# Designing a minibinder against a DUF3291 protein

The target was a DUF3291 domain-containing protein from Pseudopuniceibacterium antarcticum.

Target sequence: MAMPIAAIGGLRVKAGLRRPEFFFHSLRSLLQARRAEGVIAAKVFPAENMFFSLSVWDSAASMKRFAMSGAHRRAMAASARVAVVFPFHIFDCATVPTPQEALQLWQARQRERES

Starting minibinder: MKEKKEKLIKEYKKTAKEYLEKFREFIAKYKKFEKKVEELAKKGFGPKSPEQKKADDEFEKEFDVLAEQSADLADKMRKLAKEIKKL

Predicted structure:
Amino acid sequence: MAMPIAAIGGLRVKAGLRRPEFFFHSLRSLLQARRAEGVIAAKVFPAENMFFSLSVWDSAASMKRFAMSGAHRRAMAASARVAVVFPFHIFDCATVPTPQEALQLWQARQRERES
Amino acid sequence: MKEKKEKLIKEYKKTAKEYLEKFREFIAKYKKFEKKVEELAKKGFGPKSPEQKKADDEFEKEFDVLAEQSADLADKMRKLAKEIKKL
Repeated sequence: MAMPIAAIGGLRVKAGLRRPEFFFHSLRSLLQARRAEGVIAAKVFPAENMFFSLSVWDSAASMKRFAMSGAHRRAMAASARVAVVFPFHIFDCATVPTPQEALQLWQARQRERES
Repeated sequence: MKEKKEKLIKEYKKTAKEYLEKFREFIAKYKKFEKKVEELAKKGFGPKSPEQKKADDEFEKEFDVLAEQSADLADKMRKLAKEIKKL
């Protein structure tokens, strides 16, 4: 049986007053993710003066299909205009990670990339 | 001329405060939605269940109202910023 896959990505809005606009766009994408084939969990949360998306999928194929969808691509294009987009961290998980657990893993991965 | 610019800046700051207050309201509603989703998941209702879909639809209705109000405020701020830049 395939192990579930989690993906966590972070964005920092370039201008502080654009935070609500960015978050509203992110939430539309979140609702679409929650309806996508193969999703187990999806949520967004603020942390560290950034916005994070966390999603968990039953397979890498399911995650990739959503990532390539028109709605998600439009959301990423909109995000790139108003935010600095940081690399995603993707990892196998036996259970749905908490936001705090996923954030810690994301932060560790960013530190490895910087060294 | 200075007085006109100062009035516009004051209106911009007031509008920005309203915009951020709408954002705070939205975050609170999202947190309630998140708790509802977790509660339903603990009861065994998956993302595709009618119960989760109902919660999504109800949140989306509230989201749409707040998003429209926020867009109006953002548009007002953009227009004020353009006027200030001319002065």

All structures and binding effects here were computed rather than measured, and could be mistaken.

## The two helices and their connecting loop

Trial 1. Under V37A, P47R and F59L, predicted affinity fell sharply from that of the starting design, our incumbent (the best so far). Binder V37 in helix 1 had touched target R34, loop residue P47 target V39, and F59 in helix 2 target L27 and L31. The variant had no reliable pose, leaving the cause open.

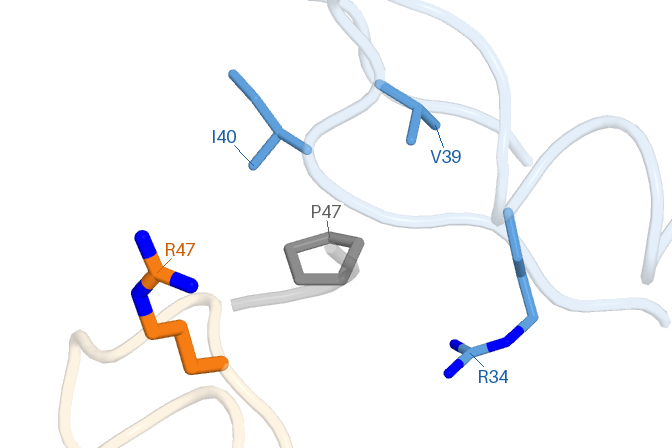
P47R overlaid on the earlier pose near target R34, V39 and I40, with old side chains gray, new ones orange and target residues blue. Here and below, any dashes link polar atoms that lie close in one sampled model; the description keeps to bonds found in a majority of the models.

Trial 2. When it came to Y30L, E34D and F59W, modelled binding got worse. Binder Y30 had rested on target L27 and L30, while E34 formed a salt bridge with target K43. Shortening both may have cost reach, but the new pose was uncertain.

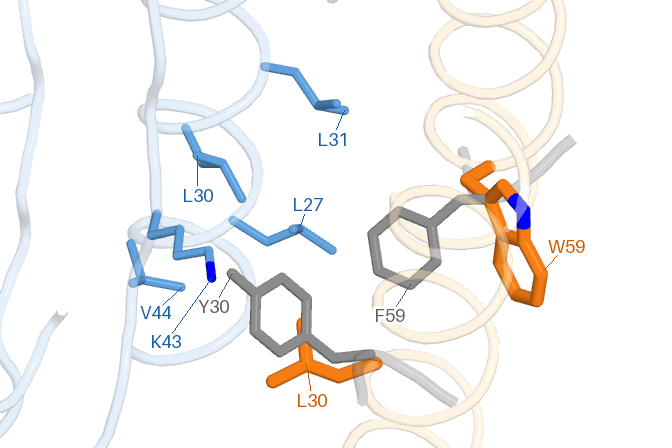
Y30L and F59W with target L27, L30, L31, K43 and V44.

Trial 3. The mutant carrying F26A, Q52Y and S70G had greatly diminished predicted binding. Binder F26 had covered target F23, F24 and L27, Q52 had hydrogen-bonded to target R34, and S70 had touched target F24. Without a dependable pose, no single swap could be blamed.

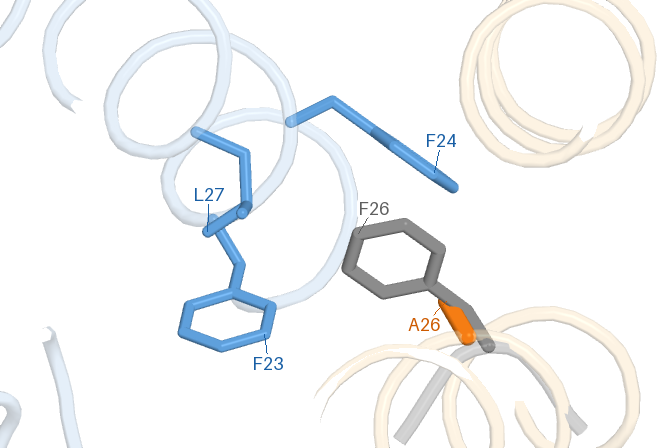
F26A overlaid on the earlier pose, with target F23, F24 and L27.

Trial 4. A16S, F23L and E60D, placed in the incumbent, seemed very unfavorable to predicted binding. Binder A16 had grazed target L17, F23 had lain against target R19, P20 and F23, and E60 had paired with target R35. A shorter acid might miss that arginine, though no trustworthy pose emerged.

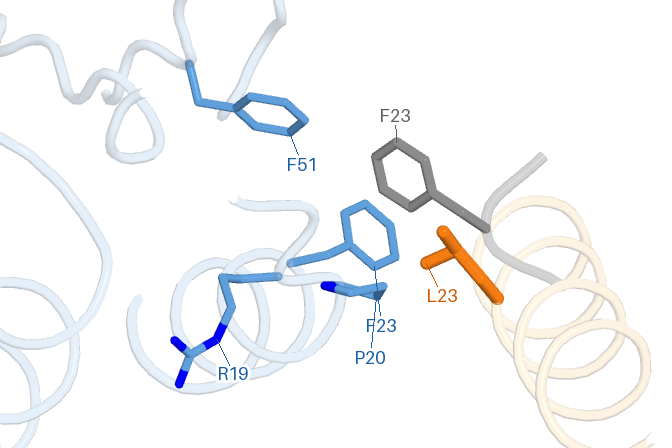
F23L with target R19, P20, F23 and F51.

Trial 5. The computed change in binding for A16H, F26Y and K48Y was a large decrease. Binder K48, in the loop, had hydrogen-bonded to the backbone of target R35, and the other swaps added bulk and polarity to helix 1. The pose was again unresolved, and the starting design remained the incumbent.

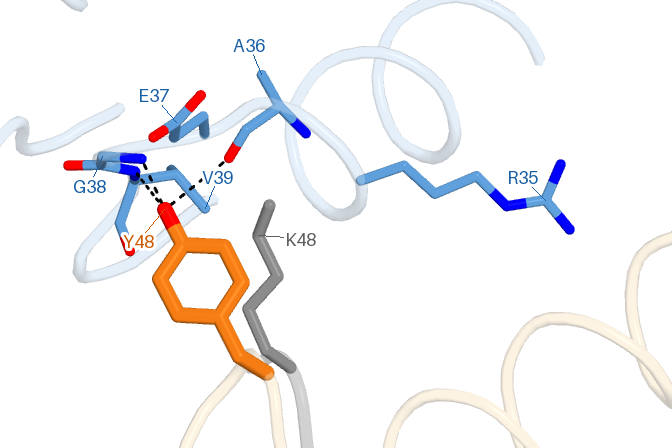
K48Y beside target R35, A36, E37, G38 and V39.

## Along the target helix, from L17 to R35

Trial 6. Swapping in L20F, A67G and A74L gave a stronger predicted binder, which became the incumbent. Binder F20 kept the leucine's contact with target L17 and added target P20. In helix 2, L74 reached target E21 where alanine had made no steady contact, while G67 drew back from target F24. The added nonpolar surface plausibly outweighed that retreat.

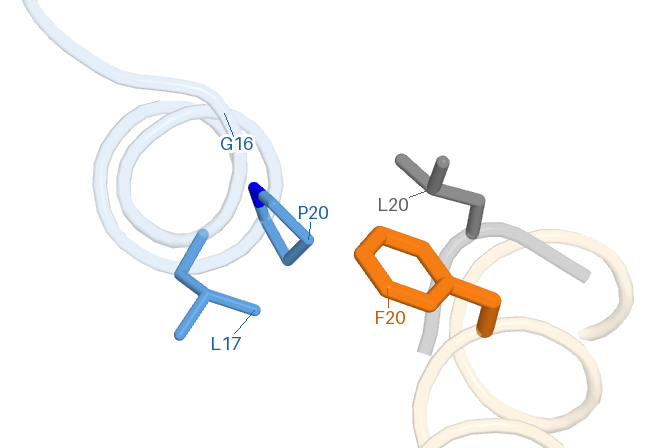
L20F with target G16, L17 and P20.

Trial 7. Under E34Q, D56N and F59Y, expected affinity moved downward. Binder N56 offered target R34 a hydrogen bond in place of aspartate's salt bridge, and Y59 lost the phenylalanine's hold on target L27 and L31. Q34 only brushed the target. The new hydroxyl probably suited the leucine patch poorly, and the missing charge may also have mattered.

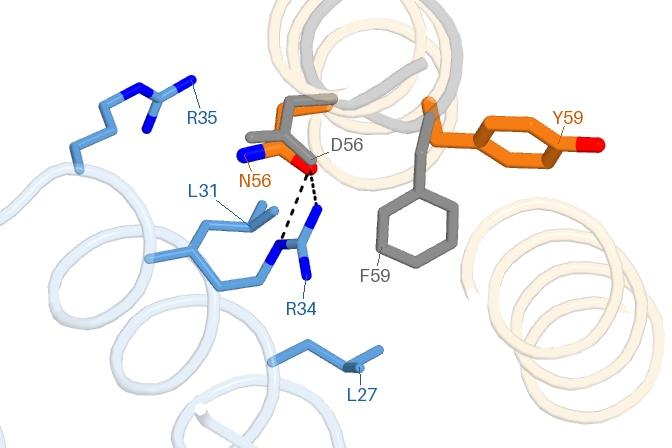
D56N and F59Y with target L27, L31, R34 and R35.

Trial 8. With F23E, E34F and S70H, predicted binding got much worse. Binder E23 gained a salt bridge to target R19 but abandoned target P20 and F23. F34 leaned on target K43, and H70 touched target P20 instead of F24. An exposed ion pair was apparently poor compensation for the lost nonpolar packing.

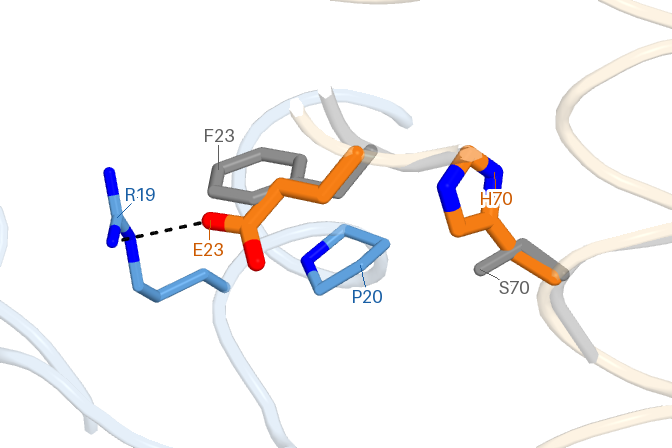
F23E and S70H near target R19 and P20, with the old binder overlaid on the new pose.

Trial 9. The Y19M, E38R and D56P mutant showed severely diminished computed binding. Binder Y19 had hydrogen-bonded to the backbone of target L17, while E38 and D56 had paired with target K43 and R34. No credible pose emerged, but arginine could repel the lysine, and proline tends to disrupt a helix.

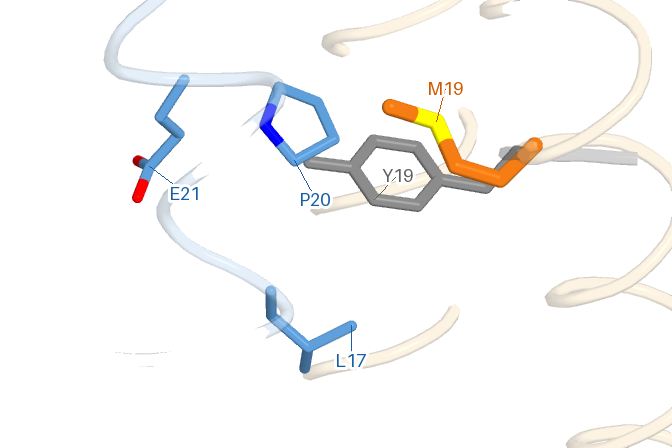
Y19M overlaid on the earlier pose, with target L17, P20 and E21.

Trial 10. F23H, F33Y and F63W together appeared unfavorable to modelled binding. Binder H23 retained target P20 and F23, Y33 hydrogen-bonded to target R34, and W63 added a hydrogen bond to the backbone of target F24. However, binder F59 lost target L31. Burying more polar rings may have cost more than the new bonds repaid.

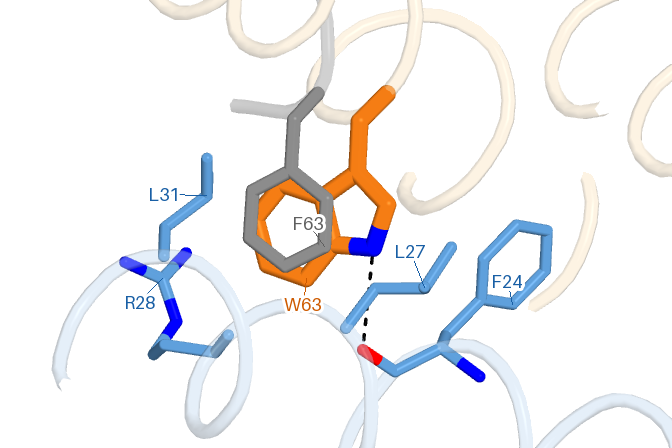
F63W with target F24, L27, R28 and L31.

## The central patch and the neighboring strand

Trial 11. For F26A, V37T and P47T, the predicted change in binding was a large increase, making this the incumbent. Binder A26 still touched target F23 and F24 but released L27, and T37 eased away from target R34. T47, replacing a loosely engaged proline, met target R34 and hydrogen-bonded to the backbone of target I40. Binder Y30 also gained a hydrogen bond to the backbone of target V44.

Perhaps the smaller residue at 26 let the binder settle against this strand. Yet F26A had also featured in the steep predicted loss of trial 3, so its companions or the background mattered.

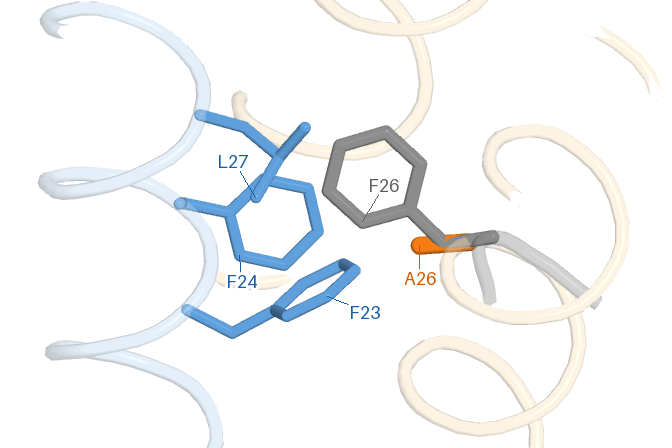
F26A with target F23, F24 and L27.

Trial 12. Swapping in Y30L, F33H and S70A left a far weaker predicted binder, with no well-defined pose. Binder Y30 had contacted target F23, L27 and V44, F33 target R34, and S70 target F24. Leucine lacks tyrosine's reach and hydroxyl, which might explain why both trials containing Y30L fared poorly.

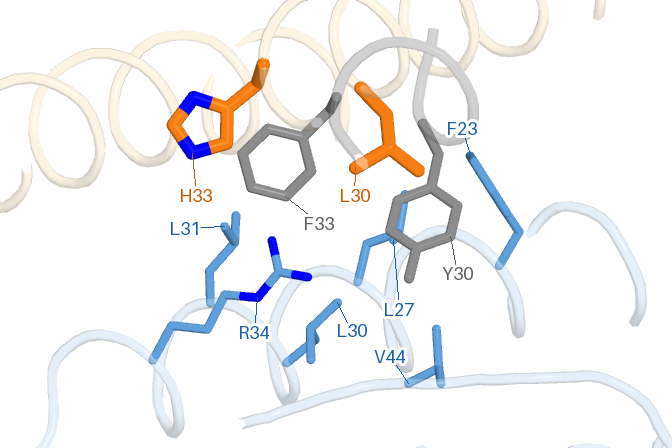
Y30L and F33H with target F23, L27, L30, L31, R34 and V44.

Trial 13. Under Y19K, E60M and R78Q, computed affinity dropped steeply. Binder K19 paired with target E21 but no longer packed against target L17. M60 and Q78 gave up salt bridges to target R35 and E21, respectively, and binder Y30 let go of target V44. The new ion pair seemingly could not offset these losses.

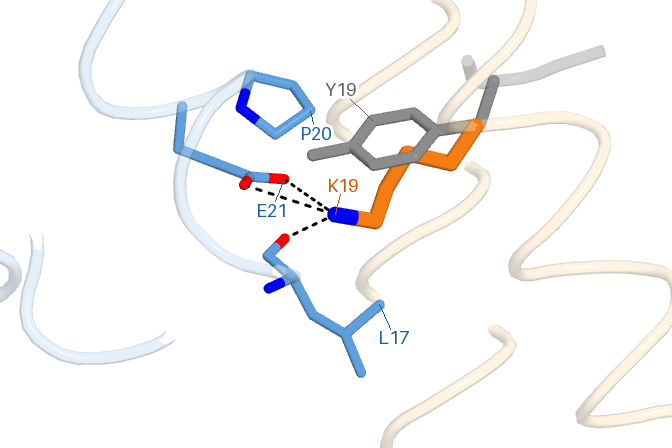
Y19K with target L17, P20 and E21.

Trial 14. As for A26Y, F63M and L66F, modelled binding got considerably worse. Binder Y26 touched target L27 rather than F23 and F24, and M63 likewise shifted from those rings toward target R28 and L31. F66 stayed on target F24, but binder S70 lost it. The added bulk may have pried the helices from this aromatic patch.

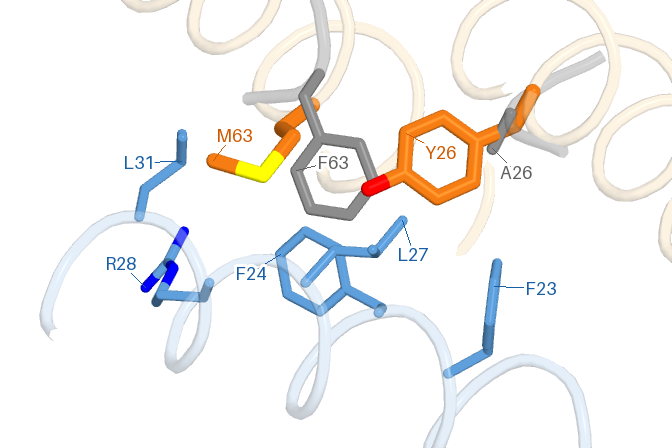
F63M and A26Y with target F23, F24, L27, R28 and L31.

Trial 15. In the F33W, T47V and G67F mutant, predicted binding was roughly preserved, and the incumbent stayed. Binder W33 extended from target R34 to L30 and L31, and F67 covered target F24, H25 and R28. V47 packed on target I40 without threonine's hydrogen bond, and binder Y30 lost its bond to target V44. Extra packing and lost hydrogen bonds perhaps cancelled.

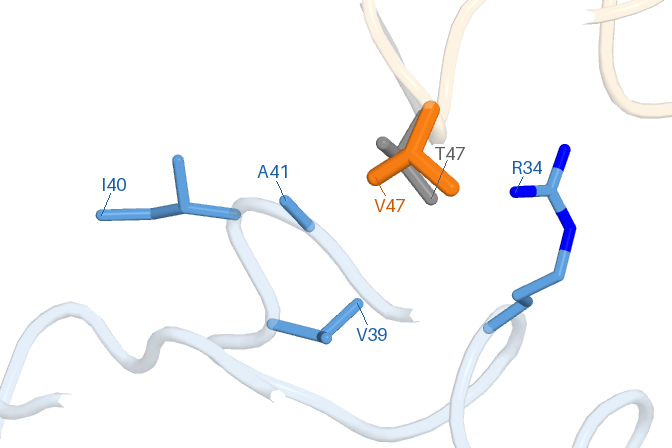
T47V with target R34, V39, I40 and A41.

Trial 16. F23L, E38D and F63V, placed in the incumbent, seemed favorable to predicted binding and were carried forward. Binder L23 kept target P20 and F23 while releasing R19, and D38 maintained the salt bridge to target K43. V63 left target F23 and F24 but held L27 and gained R28. Binder T47 lost its bond to target I40, so the contacts did not readily explain the gain. F23L had also appeared in trial 4, with the opposite result in different company.

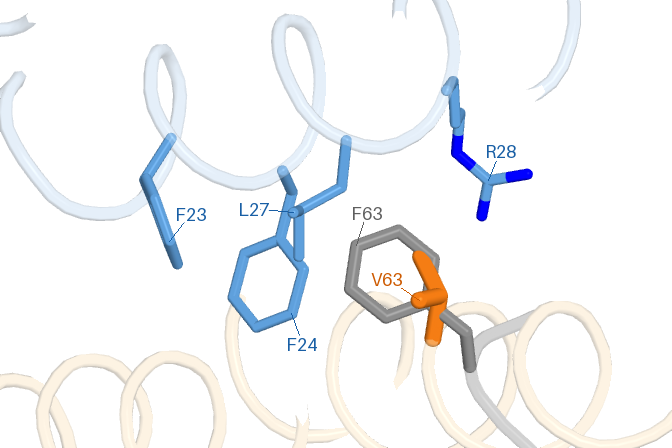
F63V with target F23, F24, L27 and R28.

Trial 17. The expected change in binding for T15I, I27Q and F33H was a decrease. Binder position 15 made no steady contact either way, and Q27 put a polar amide where isoleucine had met target F23. H33 lost the phenylalanine's contact with target R34. Reduced hydrophobicity at 27 and 33 was a plausible cause.

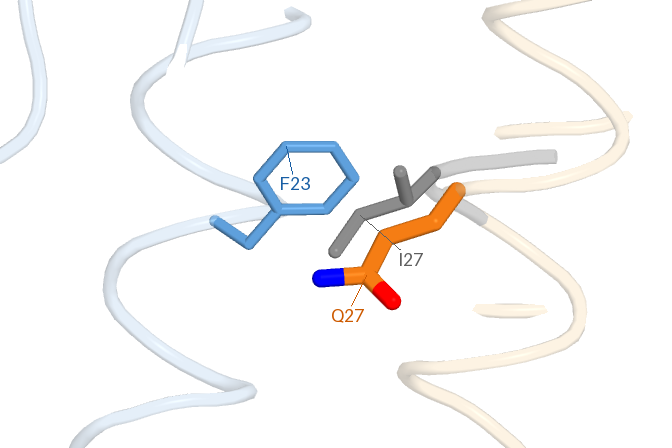
I27Q beside target F23.

## The interface as a whole

The best design came from trial 16, with a confidently modelled interface and far better predicted binding than the start. It carried L20F, F23L, F26A, V37T, E38D, P47T, F63V, A67G and A74L.

Final sequence: MKEKKEKLIKEYKKTAKEYFEKLREAIAKYKKFEKKTDELAKKGFGTKSPEQKKADDEFEKEVDVLGEQSADLLDKMRKLAKEIKKL

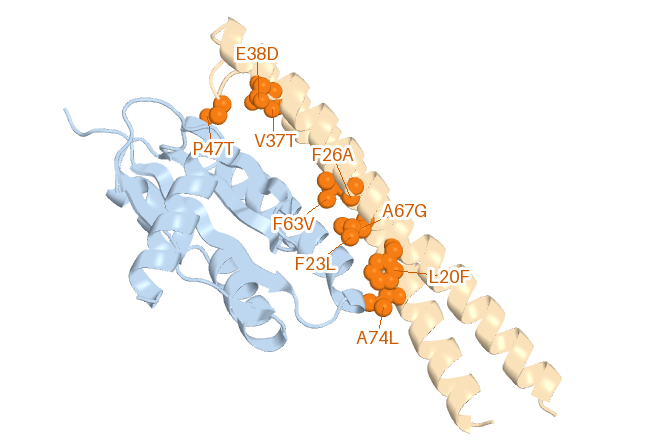
The final complex, with the target pale blue, the binder pale orange and side chains that differ from the start as orange spheres.

Swaps always came in groups, so these preferences are inferences. The predictions favored a largely nonpolar face along the target helix. Binder Y19, F20, L74 and M77 surrounded target L17; L23, A26, I27 and L66 covered target F23 and F24; and F59 and V63 met target L27. Compact side chains at 23, 26 and 63 suited the later backgrounds.

Around that core, the predictions favored tyrosine at binder 30 to reach the backbone of target V44, a hydrophobic ring at 33 against target R34, and threonine or possibly valine at 47 beside the strand. They also favored acids facing the target's positive rim: binder E34 and D38 for target K43, and binder D56, D57, E60 and D64 for target R34, R35 and R28.

On these predictions, the things to avoid were more polar side chains at binder 23, 27 and 59, tyrosine at 26, replacing Y19 or Y30, and removing the charges that faced the target's arginines and lysine.